Biochemist: The target is a winged helix-turn-helix domain-containing protein from Methylophaga sp.: MNNPNIDNQALDAKYSSASGDRMALLKHLNEKRVTTLQAREELGVMSPAPRILELRRMGHNIITHRRYERDITGRNHYQAEYELIAGGAS

The starting antibody Fv, with heavy (HC) and light (LC) chains each numbered sequentially, is: VH: QVQLQQSGAELMNPGASVKISCKSTGYTFTNDNIEWVKQRPGHGLEWMGEIDPDRGTTNHNEKFKGKAIFTADASSNTAYMELSSLTSEDSAVYYCARRIVNSKGGLAYWGQGTLVTVSA VL: DVLMTQTPLSLPVSLGDQASISCRSSQTVLYLDGNSLLEWYLQKPGQSPKLLIYKASNRYSGVPDRVSGSGSGTDFTLKISRVEAEDLGVYYCFQSLELPPTFGGGTKLEIK

Predicted complex (target, then binder):
Amino acid sequence: MNNPNIDNQALDAKYSSASGDRMALLKHLNEKRVTTLQAREELGVMSPAPRILELRRMGHNIITHRRYERDITGRNHYQAEYELIAGGAS
Amino acid sequence: QVQLQQSGAELMNPGASVKISCKSTGYTFTNDNIEWVKQRPGHGLEWMGEIDPDRGTTNHNEKFKGKAIFTADASSNTAYMELSSLTSEDSAVYYCARRIVNSKGGLAYWGQGTLVTVSA
Amino acid sequence: DVLMTQTPLSLPVSLGDQASISCRSSQTVLYLDGNSLLEWYLQKPGQSPKLLIYKASNRYSGVPDRVSGSGSGTDFTLKISRVEAEDLGVYYCFQSLELPPTFGGGTKLEIK
């Protein structure tokens, strides 16, 4: 599925849906932690780190934890793991 | 004020085991991993492994699997590294270290080091 | 394992000189967010290592601006614009992208 039009649409969606990406992350974080890889693969959020910074600036208490997890190349690489503290997931 | 306080120097016989402690203060113990670093004279720094004190999971440098065991006790805010089957190659200074929370940053907090000397 | 190669091994300087230390990784240390997970540490005699630089170019709190890091991917440089006595010691680069994280062999910054 390496269609150049699909890649352009994904890029356009990313720039035009930063608010949507923040909402998706926050919704997920209210239930459980999320890694960078999970954000990309499960939520469609390709650049979670800038979105987490924005959420922090909006007042959300989000902790970044460090993990090593096997990526798609089979190498154990650093992954940021995000946790929302006191985020209302009661 | 974040501080990591390690247990004191150890003089050990070959074949023995030693357990080094690393107590954290001024830092929420479960917010980040405790990482362990070895320094032999003339050999620089080697990363040995780490423990996630929240989950109890560990990662090792393969070189130190079977040599080092990492544990943590959240009730005392203390992490431990146990070295087994000591040889002269285990004579080194051992550091514990931790990173700044919310940062992809470096190891900002280091213990003072624990000298282990294994007699020949 | 990612091999970290530092040059030079020893760097004699006079106080006030500029110093430059190279670190090269055998594989990229570029993380998914565009940051290289490369750190620099200084160890003075009898002391624990101290963090200077993280993510290749970010100075840790309290590190003077005469100390700077640069580079991306596989080639990194630490520069000290005017060496002071407190800068003397052994400098290590360190990658933290791939398990196991690995240090360079060290560069001793010394007088003369």

Structural biologist: Every structure and binding effect here comes from a prediction model, not a laboratory measurement.

Biochemist: The first trial is HC K104E, in CDR-H3, where the lysine lies against target Tyr78. Might this variant be expected to bind more poorly?

Structural biologist: No, it should bind far better, and it becomes the running best. Glu104 keeps Tyr78 and hydrogen-bonds to target Thr36. The antibody resettles, gaining HC Asn31 backbone bonds to target Arg56 and Thr64 but losing HC Asp54's salt bridge to target Arg33. This arginine-rich surface may prefer an acid here.

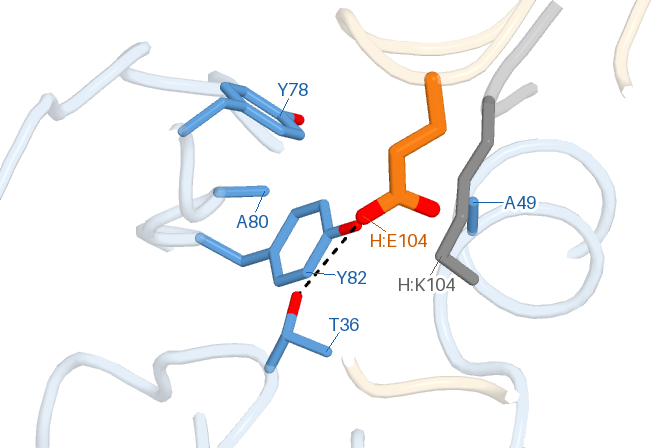
HC K104E near target Thr36 and Tyr78, with the old side chain overlaid in gray, the new in orange and target residues in blue. Throughout, dashed lines are the polar contacts of just the one model drawn; the discussion ignores those that don't recur across predictions.

Biochemist: In CDR-H1, HC Asn33 now touches target Arg66. Would HC N33P disrupt binding?

Structural biologist: Yes, predicted binding falls. Proline still meets Arg66, but HC Asp52 and Asp54 lose their packing against target His65. Its rigid ring may disturb the neighboring loop.

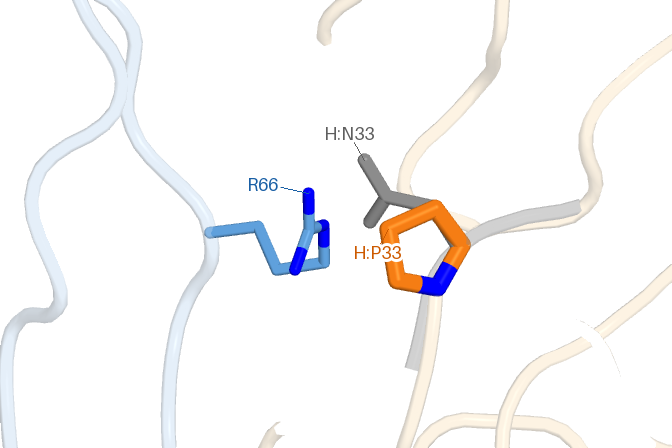
HC N33P beside target Arg66.

Biochemist: HC Asn31 makes those backbone bonds, while LC Glu98, in CDR-L3, touches target His77 and salt-bridges to target Arg75. Should I expect HC N31S/LC E98I to boost binding?

Structural biologist: No, expect a steep decline. Ser31 has no lasting contact, and Ile98 retains only His77. Losing the charge pair plausibly hurts, but either mutation could be responsible.

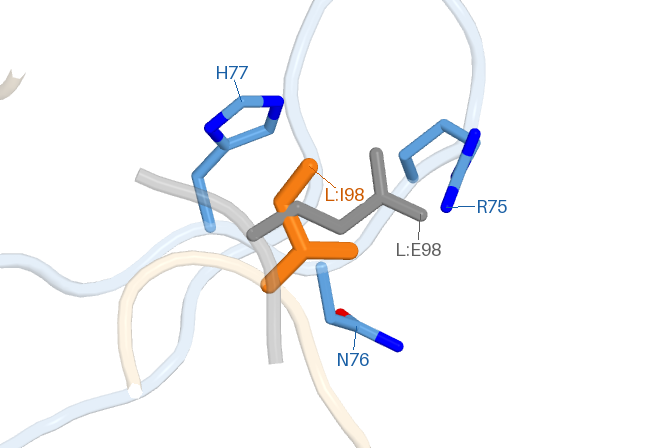
LC E98I with target Arg75, Asn76 and His77.

Biochemist: HC Asn102 rests against target Ala49, Thr64 and Tyr82, and LC Asp33, in CDR-L1, grazes target Arg40 and Met46. Is it true that HC N102V/LC D33T binds more poorly than the running best?

Structural biologist: Yes, far more poorly in the prediction. No reliable arrangement of the complex emerges, so contacts cannot explain the drop or separate the mutations.

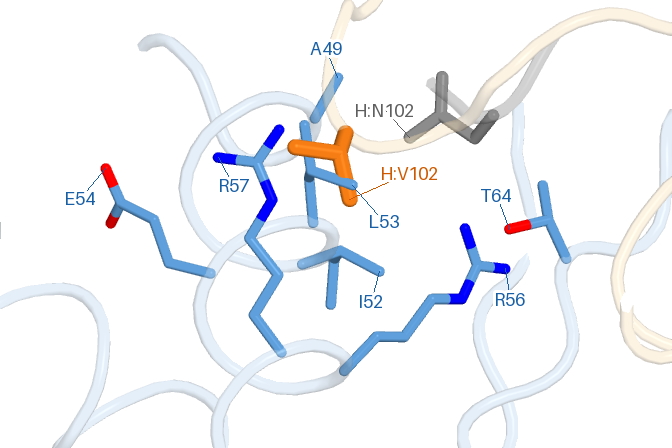
HC N102V overlaid on the earlier pose, near target Ala49, Arg56 and Thr64.

Biochemist: LC Leu32 lies against target Thr36, Leu37 and Gln79, and its backbone bonds to target Arg40. Could LC L32I weaken the interaction?

Structural biologist: Unlikely; it should stay similar, so leucine remains. Isoleucine preserves all those contacts, as suits a similarly sized hydrophobic side chain.

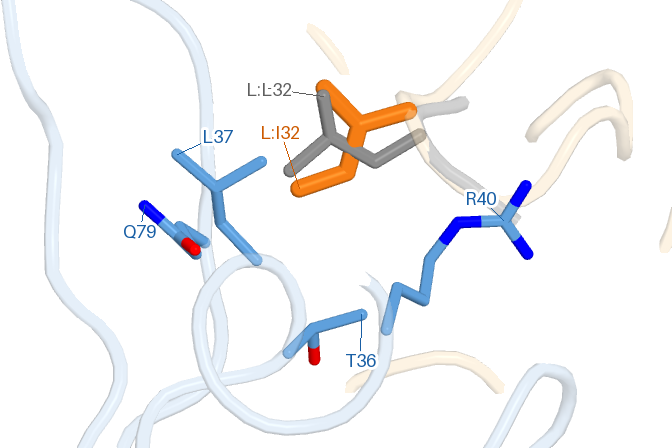
LC L32I with target Thr36, Leu37, Arg40 and Gln79.

Biochemist: Is LC D33V alone, replacing the aspartate that brushes target Arg40 and Met46, likely to be harmful?

Structural biologist: Yes, likely harmful. Valine finds no stable partner, and the antibody moves, losing HC Asn31's backbone bonds and HC Asn33's contact with target Arg66. The aspartate may help orient the binder despite its faint contact.

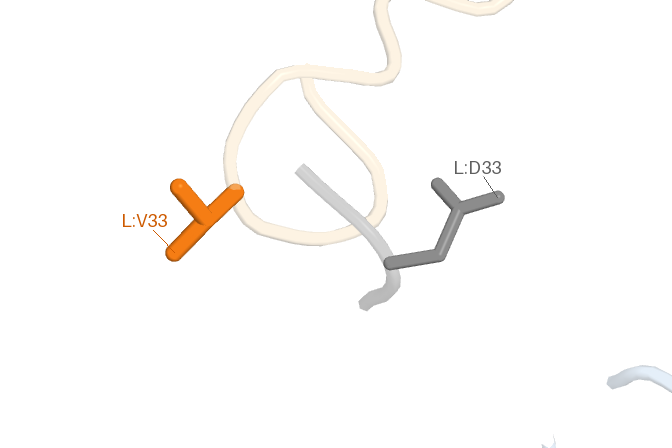
LC D33V, with no target residue near enough to draw.

Biochemist: In CDR-H2, HC Asp54 touches target Ile63 and His65, close to the like-charged target Glu83. Might HC D54S be expected to bind more poorly?

Structural biologist: No, binding should be similar, and the running best stands. Serine keeps Ile63 but loses His65. Relief from repulsion may offset the reduced packing.

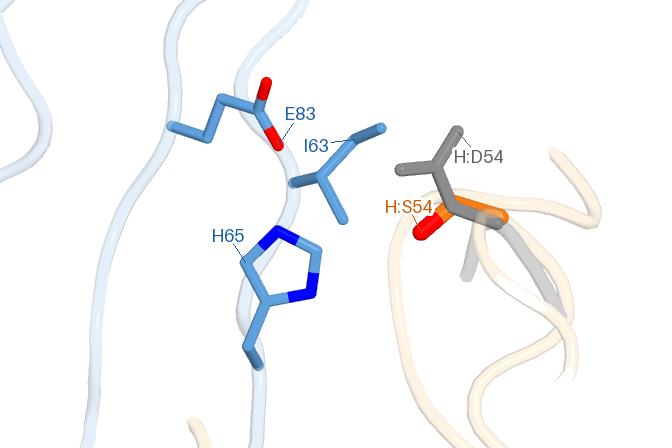
HC D54S with target Ile63, His65 and Glu83.

Biochemist: Would HC D54N/LC Y31D disrupt binding? It replaces that same aspartate, plus a CDR-L1 tyrosine that hydrogen-bonds to target Thr36 and nestles against target Tyr78 and Gln79.

Structural biologist: Yes, the modelled disruption is severe. Asn54 only skims His65 and Glu83, and LC Asp31 holds nothing consistently. Since position 54 tolerates serine, I suspect the lost aromatic ring, though neither mutation is isolated.

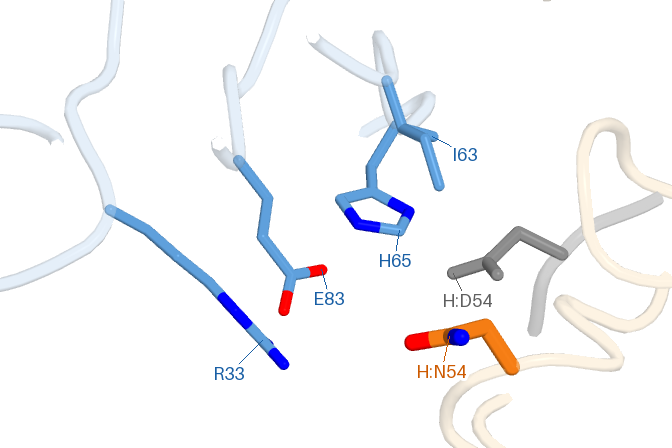
HC D54N with target Arg33, Ile63, His65 and Glu83.

Biochemist: HC Asn31 bonds through its backbone to target Arg56 and Thr64. Should I expect HC N31E to boost binding?

Structural biologist: No, expect a decline. Glutamate makes no persistent contact, and HC Glu50 loses its salt bridge to target Arg66. Even backbone bonds may depend on how a side chain shapes its loop.

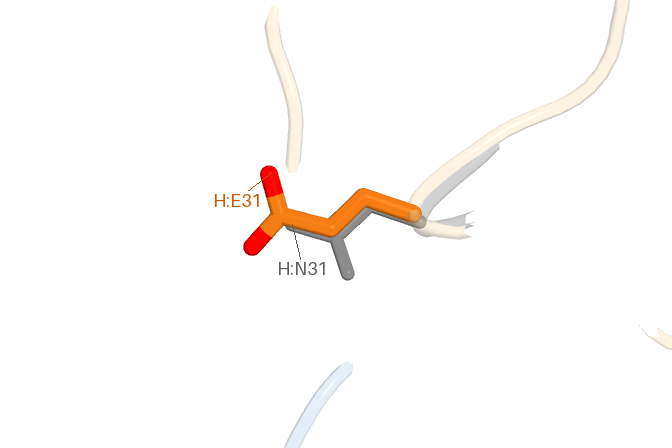
HC N31E, with no target residue within drawing range.

Biochemist: HC Asp32, in CDR-H1, salt-bridges to target Arg56, and HC Asp54 still touches target Ile63 and His65. Is it true that HC D32F/D54Y binds more poorly than the running best?

Structural biologist: No, it is predicted to bind more strongly, and both mutations carry forward. Tyr54 covers Ile63 and His65 without repelling target Glu83, while Phe32 has no regular partner. HC Asn31's backbone bonds disappear, but HC Asn102 gains target Arg66 and a bond to the target Thr64 backbone. The tyrosine's broad, neutral face may help, though credit belongs to the pair.

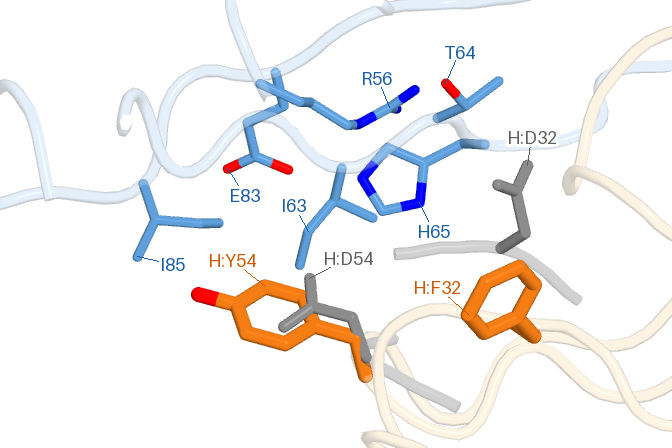
HC D32F/D54Y with target Arg56, Ile63, His65 and Glu83.

Biochemist: LC Leu32 still sits against target Thr36, Leu37 and Gln79. Could LC L32F weaken the interaction?

Structural biologist: Unlikely; it should stay similar, and leucine is kept. Phenylalanine retains those partners and adds target Arg40, but LC Tyr31 loses packing against Thr36 and LC Pro101 leaves target Tyr68. Gains and losses seem to cancel.

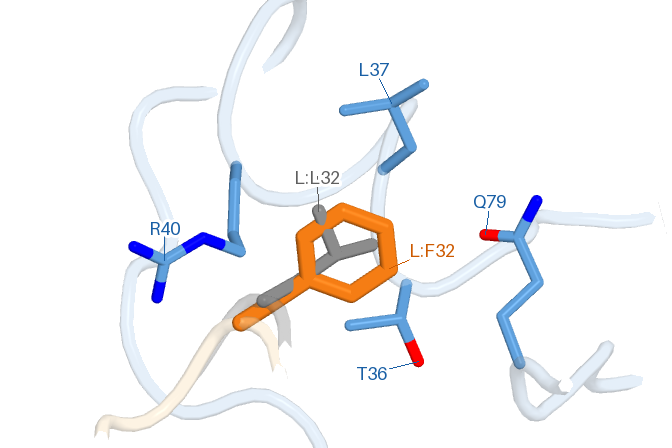
LC L32F with target Thr36, Leu37, Arg40 and Gln79.

Biochemist: In the running best, LC Pro101 of CDR-L3 rests against target Tyr68. Is LC P101Y likely to be harmful?

Structural biologist: Yes, likely very harmful. The model cannot place the antibody with confidence. Tyrosine may be too bulky here, but there are no contacts to confirm that.

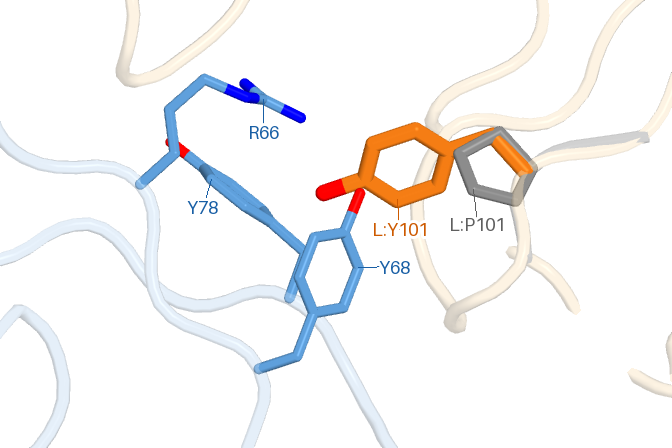
LC P101Y overlaid on the earlier pose, near target Arg66, Tyr68 and Tyr78.

Biochemist: HC Asn59, in CDR-H2, touches target Tyr68, and LC Leu37, in CDR-L1, touches target Tyr78. Might HC N59G/LC L37F be expected to bind more poorly?

Structural biologist: Yes, much poorer binding is expected, with no dependable binding orientation. Glycine could leave a gap or phenylalanine could crowd its site; I cannot tell which matters.

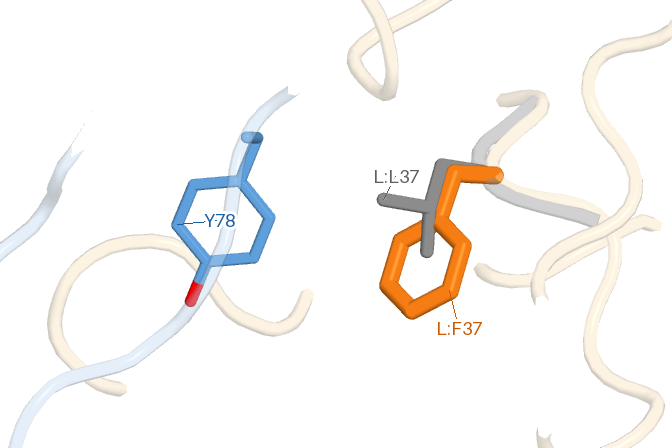
LC L37F overlaid on the earlier pose, beside target Tyr78.

Biochemist: Would LC L32R, replacing the leucine against target Thr36, Leu37 and Gln79, disrupt binding?

Structural biologist: Yes, predicted binding drops sharply, and the placement becomes uncertain. With isoleucine and phenylalanine tolerated, I infer that this patch wants a hydrophobic group and resists positive charge near target Arg40.

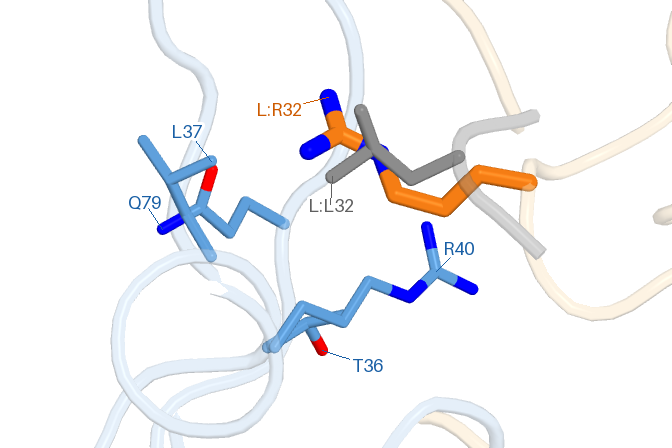
LC L32R with target Thr36, Leu37, Arg40 and Gln79.

Biochemist: In CDR-L3, LC Leu97 touches target His77 and pairs backbones with target Tyr78, while LC Pro101 meets target Tyr68. Should I expect LC L97P/P101N to boost binding?

Structural biologist: No, expect little change, so neither is adopted. Pro97 loses His77 but keeps the backbone bond, and Asn101 hydrogen-bonds to Tyr68. Position 101 apparently accepts another compact residue, at least in this pairing.

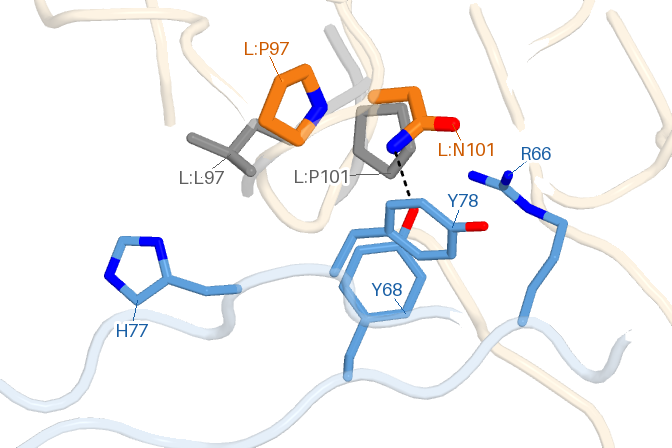
LC L97P/P101N with target Arg66, Tyr68, His77 and Tyr78.

Biochemist: HC Arg99, in CDR-H3, lies against target Arg66 despite their like charges. Is it true that HC R99D binds more poorly than the running best?

Structural biologist: Yes, far more poorly by prediction. Aspartate does form a salt bridge with Arg66, but HC Asn33, Asn102 and Ser103 lose contact with that arginine. HC Glu35 and Glu50 already supply negative charge there, so Arg99 may balance them and support the loop.

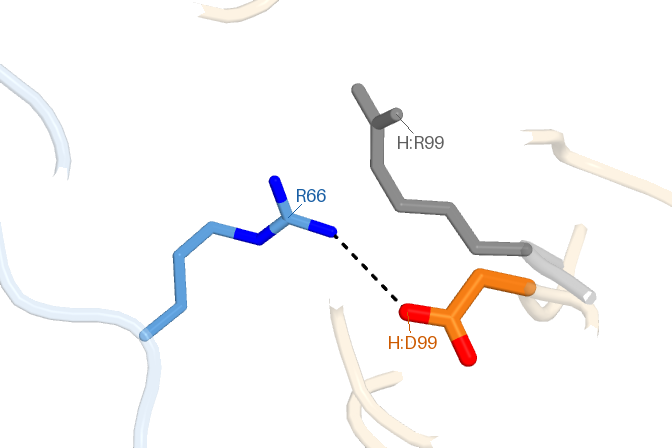
HC R99D beside target Arg66.

Biochemist: In CDR-H2, HC Glu50 salt-bridges to target Arg66, and HC Asp52 hydrogen-bonds to target His65. Could HC E50H/D52G weaken the interaction?

Structural biologist: Yes, it likely weakens it greatly. His50 scarcely reaches Arg66, Gly52 has no firm contact, and HC Glu35's salt bridge to Arg66 goes too. The polar network seems to unravel, though each mutation's share is unknown.

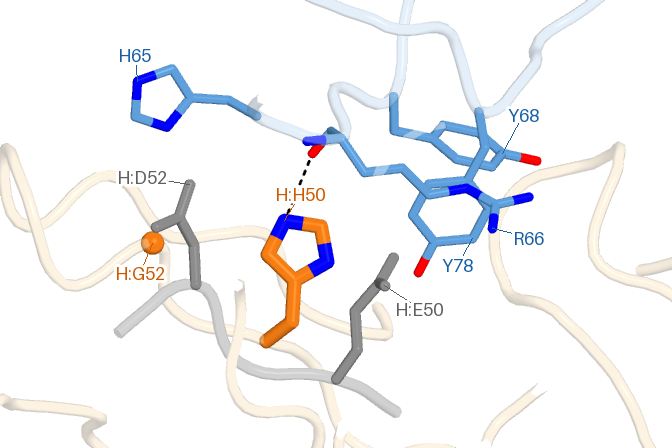
HC E50H/D52G with target His65, Arg66, Tyr68 and Tyr78.

Biochemist: LC Leu99, in CDR-L3, fits against target Tyr68 and Asn76 and pairs backbones with the latter. Is LC L99Q likely to be harmful?

Structural biologist: Yes, likely very harmful. Glutamine keeps Tyr68 but loses Asn76, backbone bond included. Leucine's hydrophobic shape probably holds the loop against this target strand.

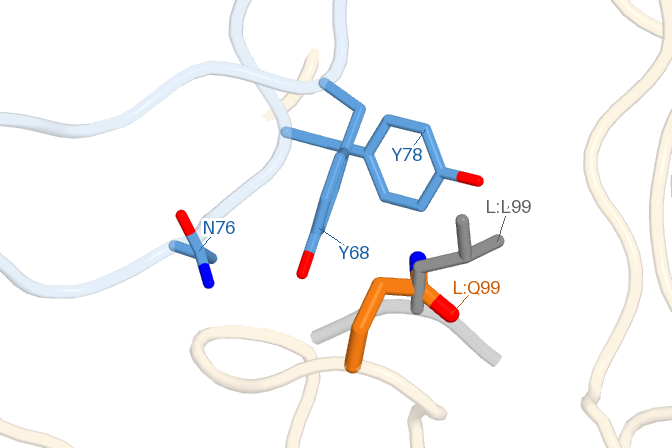
LC L99Q with target Tyr68, Asn76 and Tyr78.

Biochemist: Which design is best overall?

Structural biologist: HC D32F/D54Y/K104E. It is predicted to bind far better than the start, with moderate confidence in its interface. Its sequence is: VH: QVQLQQSGAELMNPGASVKISCKSTGYTFTNFNIEWVKQRPGHGLEWMGEIDPYRGTTNHNEKFKGKAIFTADASSNTAYMELSSLTSEDSAVYYCARRIVNSEGGLAYWGQGTLVTVSA VL: DVLMTQTPLSLPVSLGDQASISCRSSQTVLYLDGNSLLEWYLQKPGQSPKLLIYKASNRYSGVPDRVSGSGSGTDFTLKISRVEAEDLGVYYCFQSLELPPTFGGGTKLEIK

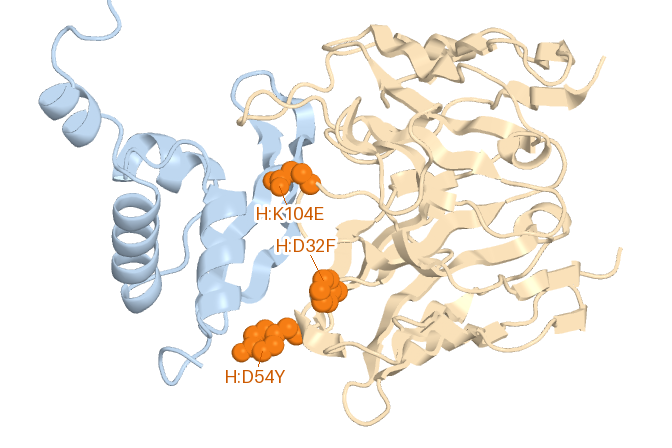
The final complex, with the target pale blue, the binder pale orange and side chains that differ from the start as orange spheres.

Biochemist: What does this target want from a binder?

Structural biologist: The predictions favor a grip on the target strands carrying Ile63 to Tyr68 and Arg75 to Glu83. Around target Arg66, they favor the acids HC Glu35 and Glu50 together with HC Arg99. Near target Tyr78, they prefer glutamate to lysine at HC 104. Target His65 takes a hydrogen bond from HC Asp52 and packing from HC Tyr54, a residue favored in combination with HC Phe32.

On the light chain, they favor Leu99 against target Tyr68 and Asn76, a hydrophobic residue at 32 against target Leu37, and probably a compact one at 101. LC Tyr31 by target Thr36 and LC Glu98 by target Arg75 look worth keeping, though each is changed only alongside another mutation.

The predictions disfavor arginine at LC 32, valine at LC 33, glutamine at LC 99, tyrosine at LC 101, glutamate at HC 31 and proline at HC 33. They also warn against aspartate at HC 99, where a new salt bridge comes at the expense of the surrounding contacts.